# Side-chain recognition between a minibinder and a Flavobacterium histidine kinase

The target is a Flavobacterium histidine kinase, or possibly one domain of it: MAILKEGNNSKAKYFDSLKVNTIPLISWGLSATFQAEIKGIVSDTHRISNLAHGKKWKNADWDFRNKLEKKIILITDTKLNIVFASHNMHKMNGYLENEVLGKTPKMFQGKETSVHTSSEIREAIALKKPFVKQVLNYKKNGELYYCNIEGFPIFNKKGDLVNFIAFEEAA

The starting binder is a helical miniprotein of 94 residues: SKEKEERKEILKKIREEGKDAVEYIKSLDIEYVEDFIIERLEIIAELMKSANDEEYAKDEELDEEDKKIVKKMIEYQKEYEKLLEELKEKKKAQ

Predicted starting complex, target first:
């Protein structure tokens, strides 16, 4: 019974407060959470960088790491087919990337989504202009939420449109 | 007991998480390692160290299998810390 021989027994009090009787669960569990998040951010930024390089993006040098701290990132081709979704999207709307690839962002809208707002977004896209809109979207489980969306066209070094990018955050 | 078996499964899971963390830091390409990544790896290392400094490893309720798992977790934490210091030295040379 010498395991708790540590002066004021601060660790012993911590240990006694645990319900599962496995002392490392909280600290080690937090480390695993941080590990998963850093893996996601590093993978996302690397994948976006590779896409940007391969598509010869021009004037599209956002701080993606900073964006990912609070926002998800979606990237589409010129026909609005999703080609990238960030790791943190699942927490916002319940979808995994493999469930949205090849589909369009219209998949997130539904009956309650404002037709006016959707029309304004479509117009900005057609004109190849940025937009900032709040859209009523649906999660995978059908739950409604307001989504703040900043959308941007992306051109290559030759001046051709090659992608659209969106930074999104639940309101 | 039921509680002992549940603890054993949790310990096995944590061991695998430690292994994955070590493998991840080994896989990092120095060209893509920014300061914010180093900062977060340092937080992870401190959390692992805090978890391993707890006295549960010496609890008489741990059987020999559990003790082996805890020993491995300590080894992973120390290896992670070593790899992190090596990564930081490489970053300085950049």
């Amino acid at each position: 019974m010498a395991i708790l021989k540590e002066g004021n027994n601060s660790k012993a009090k911590y240990f006694d407060s645990l319900k599962v009787n496995t002392i490392p669960l909280i600290s080690w569990g937090l480390s695993a959470t941080f590990q998963a998040e850093i893996k996601g951010i590093v993978s996302d930024t690397h994948r976006i960088s590779n896409l940007a390089h391969g598509k010869k993006w021009k004037n599209a040098d956002w701080d993606f790491r900073n964006k990912l701290e609070k926002k998800i990132i979606l990237i589409t081709d010129t026909k609005l087919n999703i080609v990238f979704a960030s790791h943190n999207m699942h927490k916002m709307n319940g979808y995994l990337e493999n469930e949205v690839l090849g589909k369009t962002p219209k998949m997130f809208q539904g009956k309650e989504t404002s037709v006016h707002t959707s029309s304004e977004i479509r117009e900005a896209i057609a004109l190849k202009k940025p937009f900032v809109k709040q859209v009523l979207n649906y999660k995978k489980n059908g739950e409604l939420y307001y989504c703040n969306i900043e959308g941007f066209p992306i051109f290559n070094k030759k001046g051709d449109l090659v992608n659209f990018i969106a930074f999104e955050e639940a309101a | 007991s039921k509680e002992k078996e549940e603890r054993k499964e949790i310990l096995k899971k944590i061991r695998e998480e430690g292994k994955d963390a070590v493998e991840y830091i080994k896989s990092l390409d120095i060209e893509y390692v920014e300061d914010f990544i180093i900062e977060r790896l340092e937080i992870i290392a401190e959390l692992m160290k805090s978890a391993n400094d707890e006295e549960y490893a010496k609890d008489e309720e741990l059987d020999e299998e559990d003790k082996k798992i805890v020993k491995k977790m300590i080894e992973y934490q120390k290896e992670y810390e070593k790899l992190l210091e090596e990564l930081k030295e490489k970053k300085k040379a950049q």

The site runs from a target loop, I23 to L25, into a helical surface bearing nonpolar W28, F34 and I38, with charged R65 and E69 alongside. The binder meets it mainly with helices 1 and 2. All structures and binding outcomes here are predictions from modelled complexes, not measurements.

Each trial makes one or two swaps in the template, the best binder so far. Swaps carry forward only when their variant becomes the template.

## The face along target W28 and F34

Trial 1 makes I14R in helix 1, where isoleucine rests against target L25 and W28 and forms a backbone hydrogen bond with the latter. The variant is predicted to bind far less tightly than the template. No reliable complex emerges, which suggests that this template poorly accommodates a long, charged side chain here.

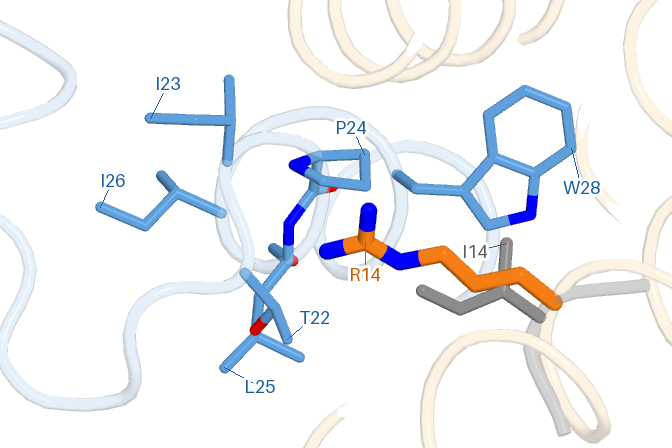
I14R is overlaid on the template's pose near target L25 and W28, with the old side chain gray, the new one orange and target residues blue. Each close-up shows one of several predicted models, with close polar atoms joined by dashes; the text goes by what most predictions agree on, which may be fewer bonds.

Trial 2 pairs R7Q with L47V. Binder R7 grazes target T22, while L47 sits against target L30, S31 and F34. On evaluation, computed binding is much weaker, and the binder's placement is uncertain. Valine is shorter than leucine and less suited to helices, a plausible cost, although R7Q may contribute.

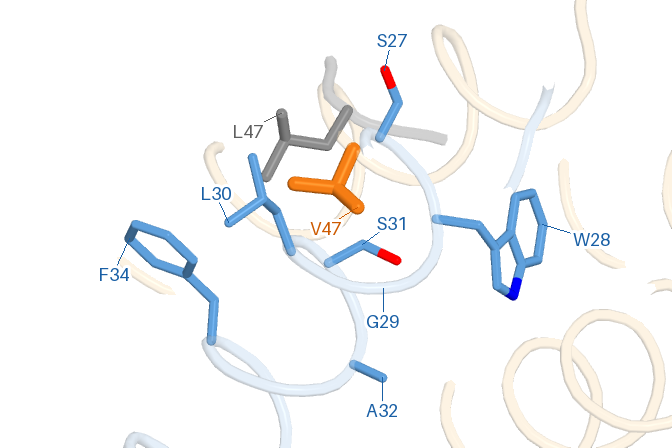
L47V is overlaid on the template's pose near target L30, S31 and F34.

Trial 3 combines I44V and D53P. Binder I44 touches target F34 and Q35; D53, in helix 3, has no steady partner. The prediction for this variant is much worse binding, with no well-defined arrangement. Trimming the isoleucine could leave a gap, and proline could distort the backbone.

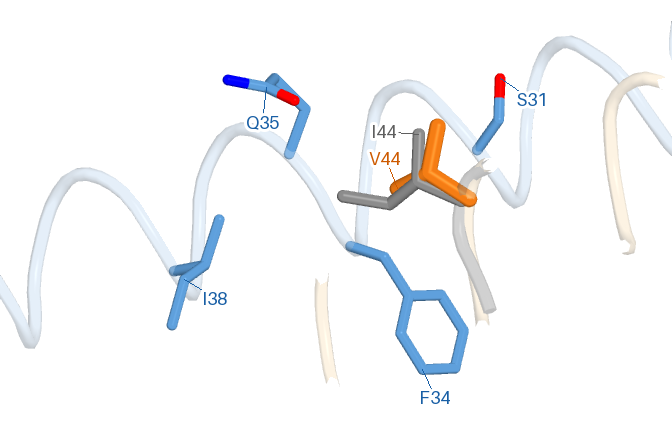
I44V is overlaid on the template's pose near target F34 and Q35.

## Binder position 36 and the rim

Trial 4 makes F36D and E54M. Binder F36, in helix 2, lies against target I38, I41 and R65, while E54 brushes target P24 and S27. The modelled interface is far less stable, and its geometry is unresolved. Aspartate might attract the arginine, but it probably makes a poor neighbor for the isoleucines.

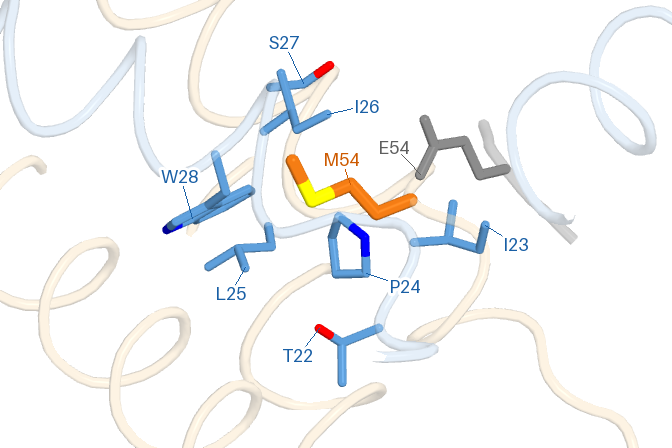
E54M is overlaid on the template's pose near target P24 and S27.

Trial 5 changes helix 1 with I10M and E17N. Binder I10 skims target V20 and L25, and E17 leans on target A32. The pair is likely a setback for predicted binding. The new contacts are uncertain, but asparagine may be too short to pack as glutamate does.

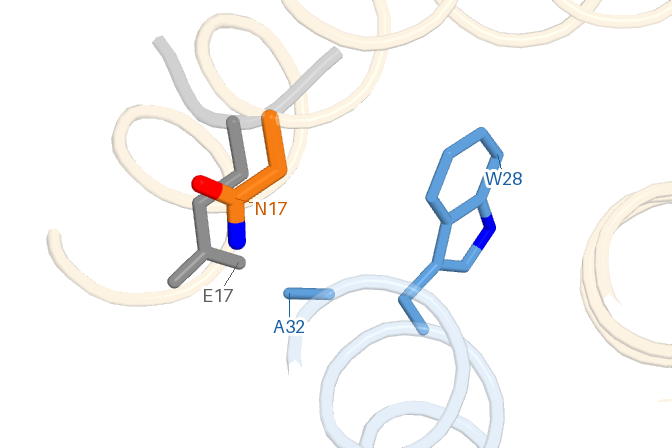
E17N is shown with target W28 and A32.

Trial 6 makes F36Q alone, replacing the ring that meets target I38, I41 and R65. Carrying this swap, the binder is expected to attach far less firmly. It finds no dependable position. Since glutamine is neutral, the loss of a broad nonpolar surface seems harmful even without an added charge.

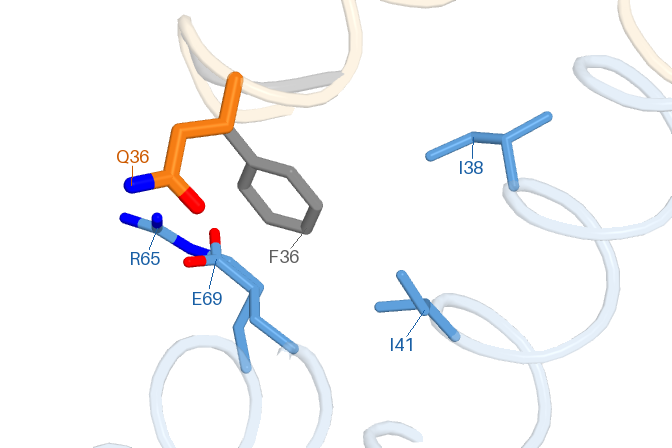
F36Q is overlaid on the template's pose near target I38, I41 and R65.

Trial 7 removes tyrosine hydroxyls through Y56F and Y80F. Binder Y56 lightly touches target I23 and P24, and Y80 just reaches target Q35. The complex is predicted to hold much less tightly and has no clear geometry. Such faint contacts do not explain so large a loss.

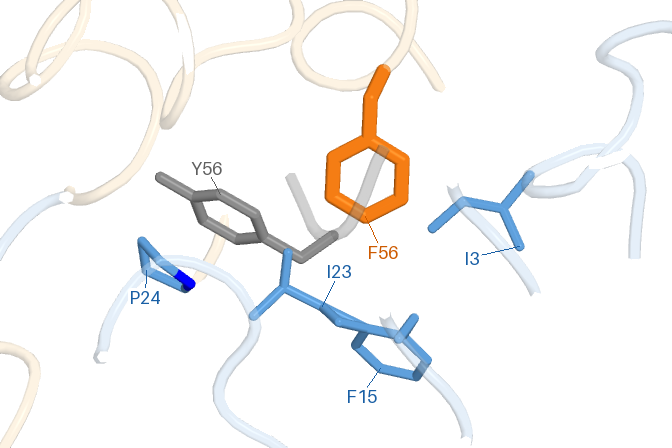
Y56F is overlaid on the template's pose near target I23 and P24.

Trial 8 joins E34D to F36W. Binder E34 lies in a loop without a steady target partner, while F36 meets target I38, I41 and R65. This binder is computed to bind far more strongly and becomes the template.

Binder W36 keeps those neighbors, and D34 forms a salt bridge with target R65. As the pose shifts, binder R40 gains contact with target F34 and binder L47 loses it, while binder I37 leaves target V42. The larger ring may cover the nonpolar patch better while the charge pair secures its edge, but their contributions cannot be separated.

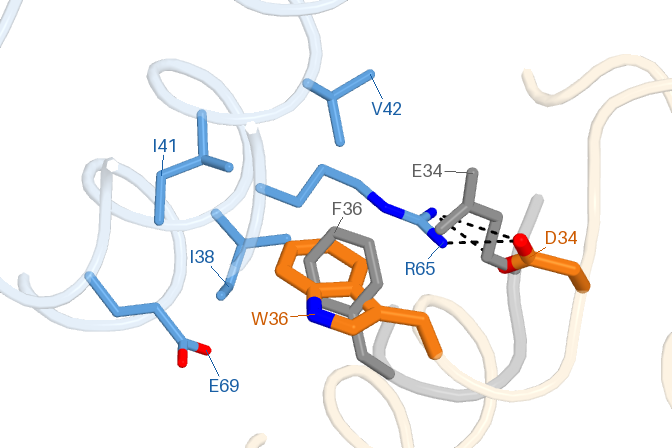
F36W and E34D are shown with target I38, I41 and R65.

## The charge pairs and the surrounding helices

Trial 9 makes E17D and D34M, altering the binder's contact with target A32 and its salt bridge to target R65. The forecast here is much worse binding, with no settled placement. Methionine cannot keep the charge pair, and aspartate is shorter and less helix-friendly than glutamate, so either swap could be responsible.

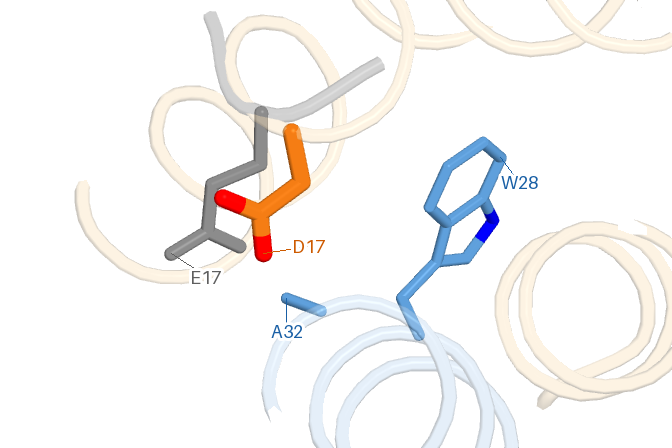
E17D is overlaid on the template's pose near target W28 and A32.

Trial 10 combines R7L with L47V. Binder R7 now grazes target L25, and L47 rests on target L30 and S31. The interface is predicted to be far less stable, and its contacts cannot be assigned. A second loss involving valine points toward a need for leucine's reach, though neither trial isolates it.

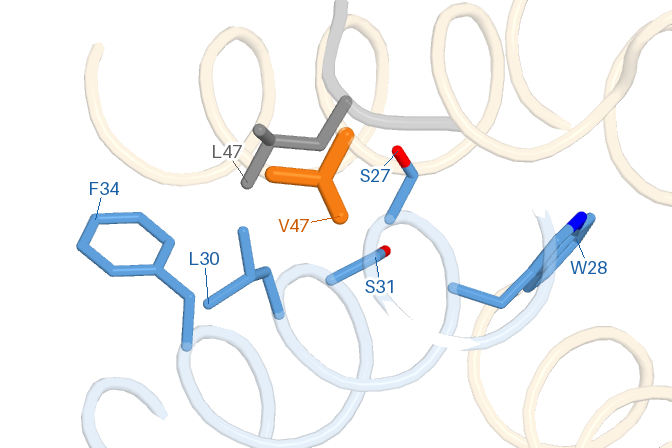
L47V is overlaid on the template's pose near target L30 and S31.

Trial 11 makes M48F in helix 2 and M73V in helix 4, replacing methionines that both touch target W28. In the prediction, this is a large setback. Both new residues still meet that tryptophan, but the binder shifts and its I37 regains target V42. Flexible methionines may fit around the ring better than rigid or branched replacements.

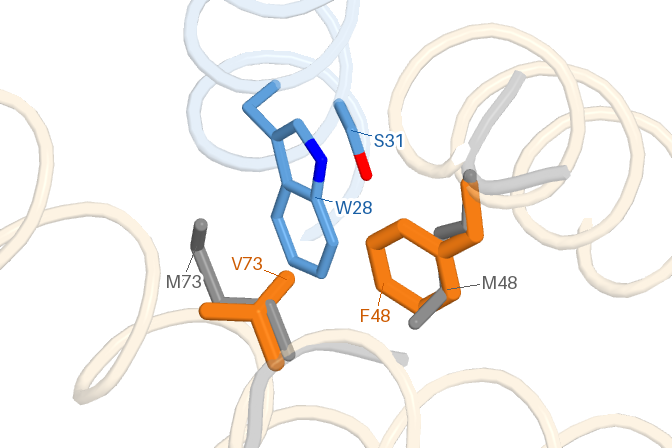
M48F and M73V are shown near target W28 and S31, with the old binder overlaid on the new pose.

Trial 12 pairs G18R with E55Q. Binder G18 only just meets target W28, and E55 has no lasting target contact. With these swaps, the binder is expected to attach much less firmly.

Neither position gains a partner, but the pose changes. Binder I37 reaches target R65 and binder I44 reaches target I38, while binder Y24, W36 and M48 lose target Q35, I38 and W28, respectively. Arginine's bulk in place of glycine may push the helices out of register with the site.

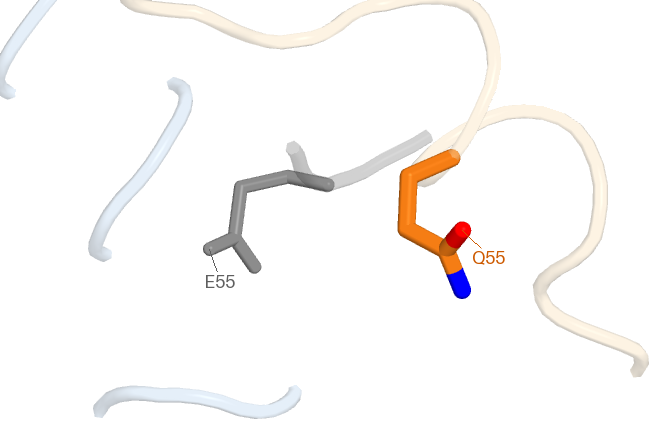
E55Q is shown with the old binder overlaid on the new pose and no target residue close enough to draw.

Trial 13 makes D34L and I43S. Binder D34 pairs with target R65, and I43 lies against target F34. The variant is modelled as binding far less tightly, without a trustworthy pose. Leucine gives up the charge and serine gives up nonpolar surface, and either loss could matter.

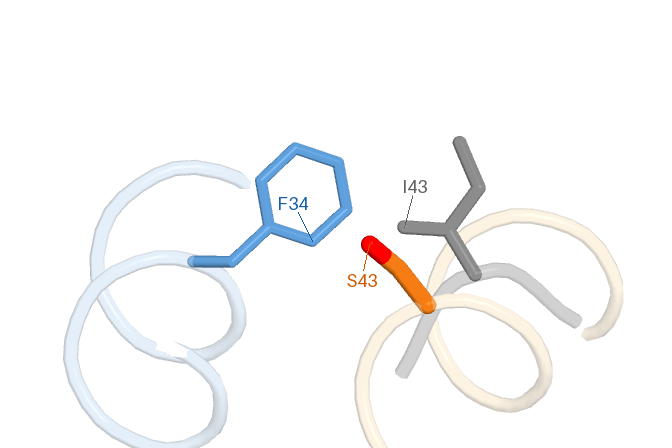
I43S is overlaid on the template's pose near target F34.

Trial 14 introduces D59S in a loop and K71R in helix 4, where neither original residue steadily touches the target. Evaluation predicts weaker binding. The replacements also lack steady partners, but the binder shifts so that its Y56 gains target L25 and its I10 loses that contact. The effect appears indirect, and its cause is unclear.

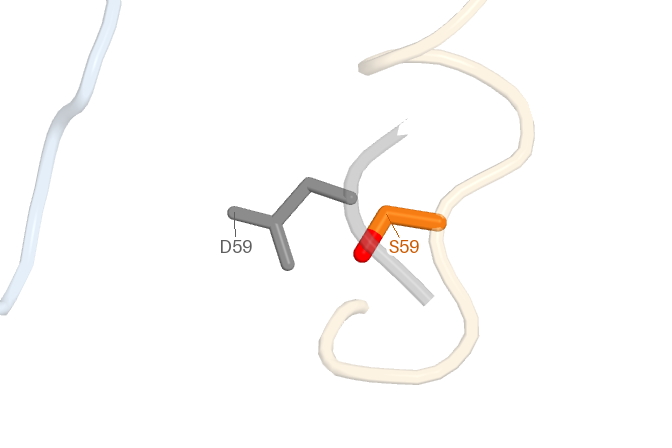
D59S is shown with the old binder overlaid on the new pose and no target residue close enough to draw.

Trial 15 makes R40I in helix 2. The arginine lies along target F34 and I38 and forms a salt bridge with target E69. The computed verdict is much worse binding, with no convincing complex. Isoleucine supplies nonpolar surface, so the position probably also needs arginine's reach or charged tip.

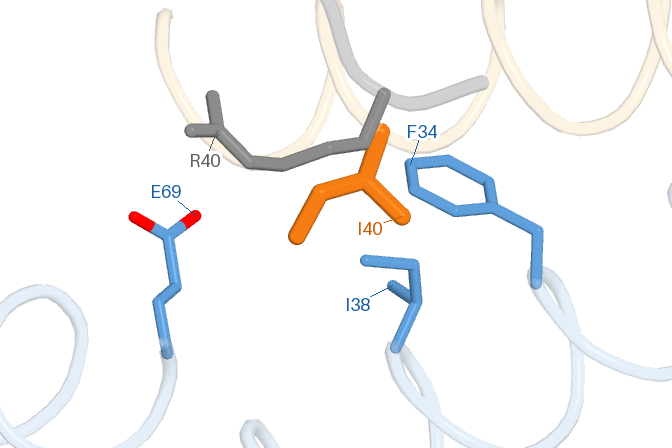
R40I is overlaid on the template's pose near target F34, I38 and E69.

## Along binder helix 1

Trial 16 combines Y24W and D59N. Binder Y24 rests on target Q35 and K39, while D59 has no steady partner. The modelled interface is more stable, and this variant becomes the template. Binder W24 keeps the same neighbors, and N59 remains unengaged. A broader ring may cover those long target side chains better, although D59N could share the credit.

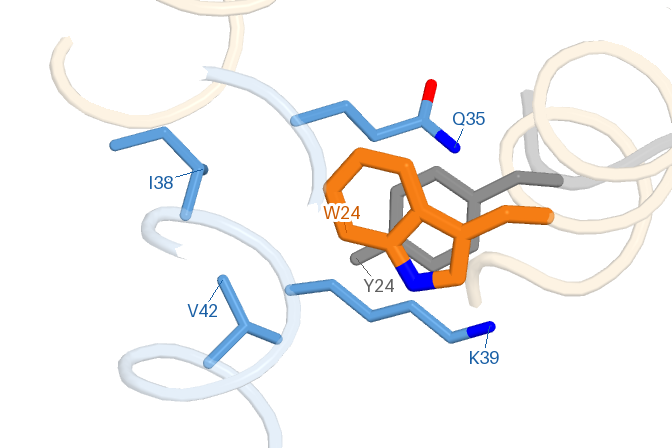
Y24W is shown with target Q35, I38, K39 and V42.

Trial 17 makes I14R in the current template, where isoleucine touches target L25 and W28. The swap is likely an improvement in predicted binding and is kept. Binder R14 retains both neighbors, adds target G29, hydrogen-bonds to the backbone of target L25 and has a backbone hydrogen bond with target W28. Elsewhere, binder W24 reaches target I38 and binder Q77 meets target W28. Target S27 gains a backbone hydrogen bond with binder L47 and loses its packing against binder A51.

The same swap causes a large predicted loss in trial 1. The intervening swaps may seat the binder so that arginine can use both its nonpolar stem and its polar tip.

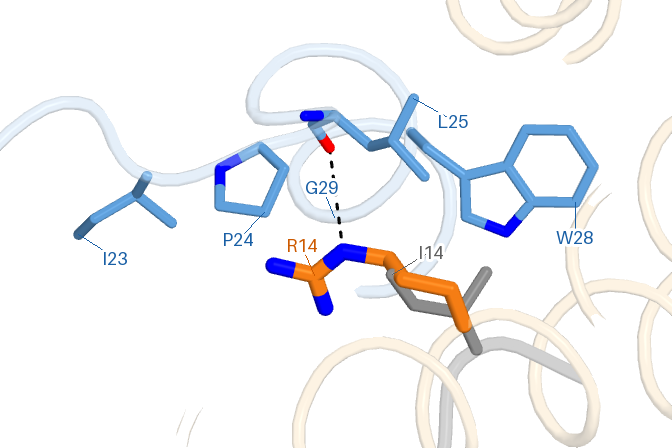
I14R is shown with target L25, W28 and G29.

## The whole interface

The best design carries I14R, Y24W, E34D, F36W and D59N. Its interface is confidently modelled, and it is predicted to bind far better than the start.

Its sequence is: SKEKEERKEILKKRREEGKDAVEWIKSLDIEYVDDWIIERLEIIAELMKSANDEEYAKNEELDEEDKKIVKKMIEYQKEYEKLLEELKEKKKAQ

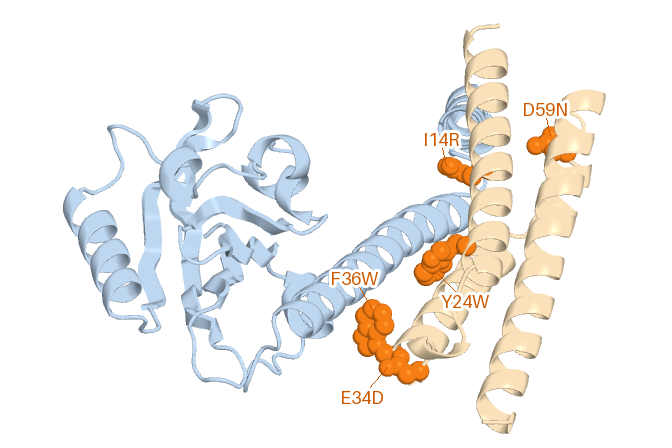
The final complex shows the target in pale blue and the binder in pale orange, with side chains that differ from the start as orange spheres.

Around target I38, the predictions favor large aromatic residues at binder positions 24 and 36, supported by binder D34 paired with target R65 and binder R40 paired with target E69. Across target L30 to Q35, they favor keeping the full nonpolar side chains of binder I43, I44 and L47, along with binder E17. Target W28 appears best served by flexible methionines at binder positions 48 and 73. Arginine at binder position 14 is favored only in the later template.

The predictions disfavor variants that put a polar residue at binder position 36, shorten the helix 2 side chains, remove either salt bridge or add bulk at binder G18. They also counsel care with the rim tyrosines, binder Y56 and Y80. Most of these preferences rest on paired swaps; only F36Q, R40I and I14R are tested alone.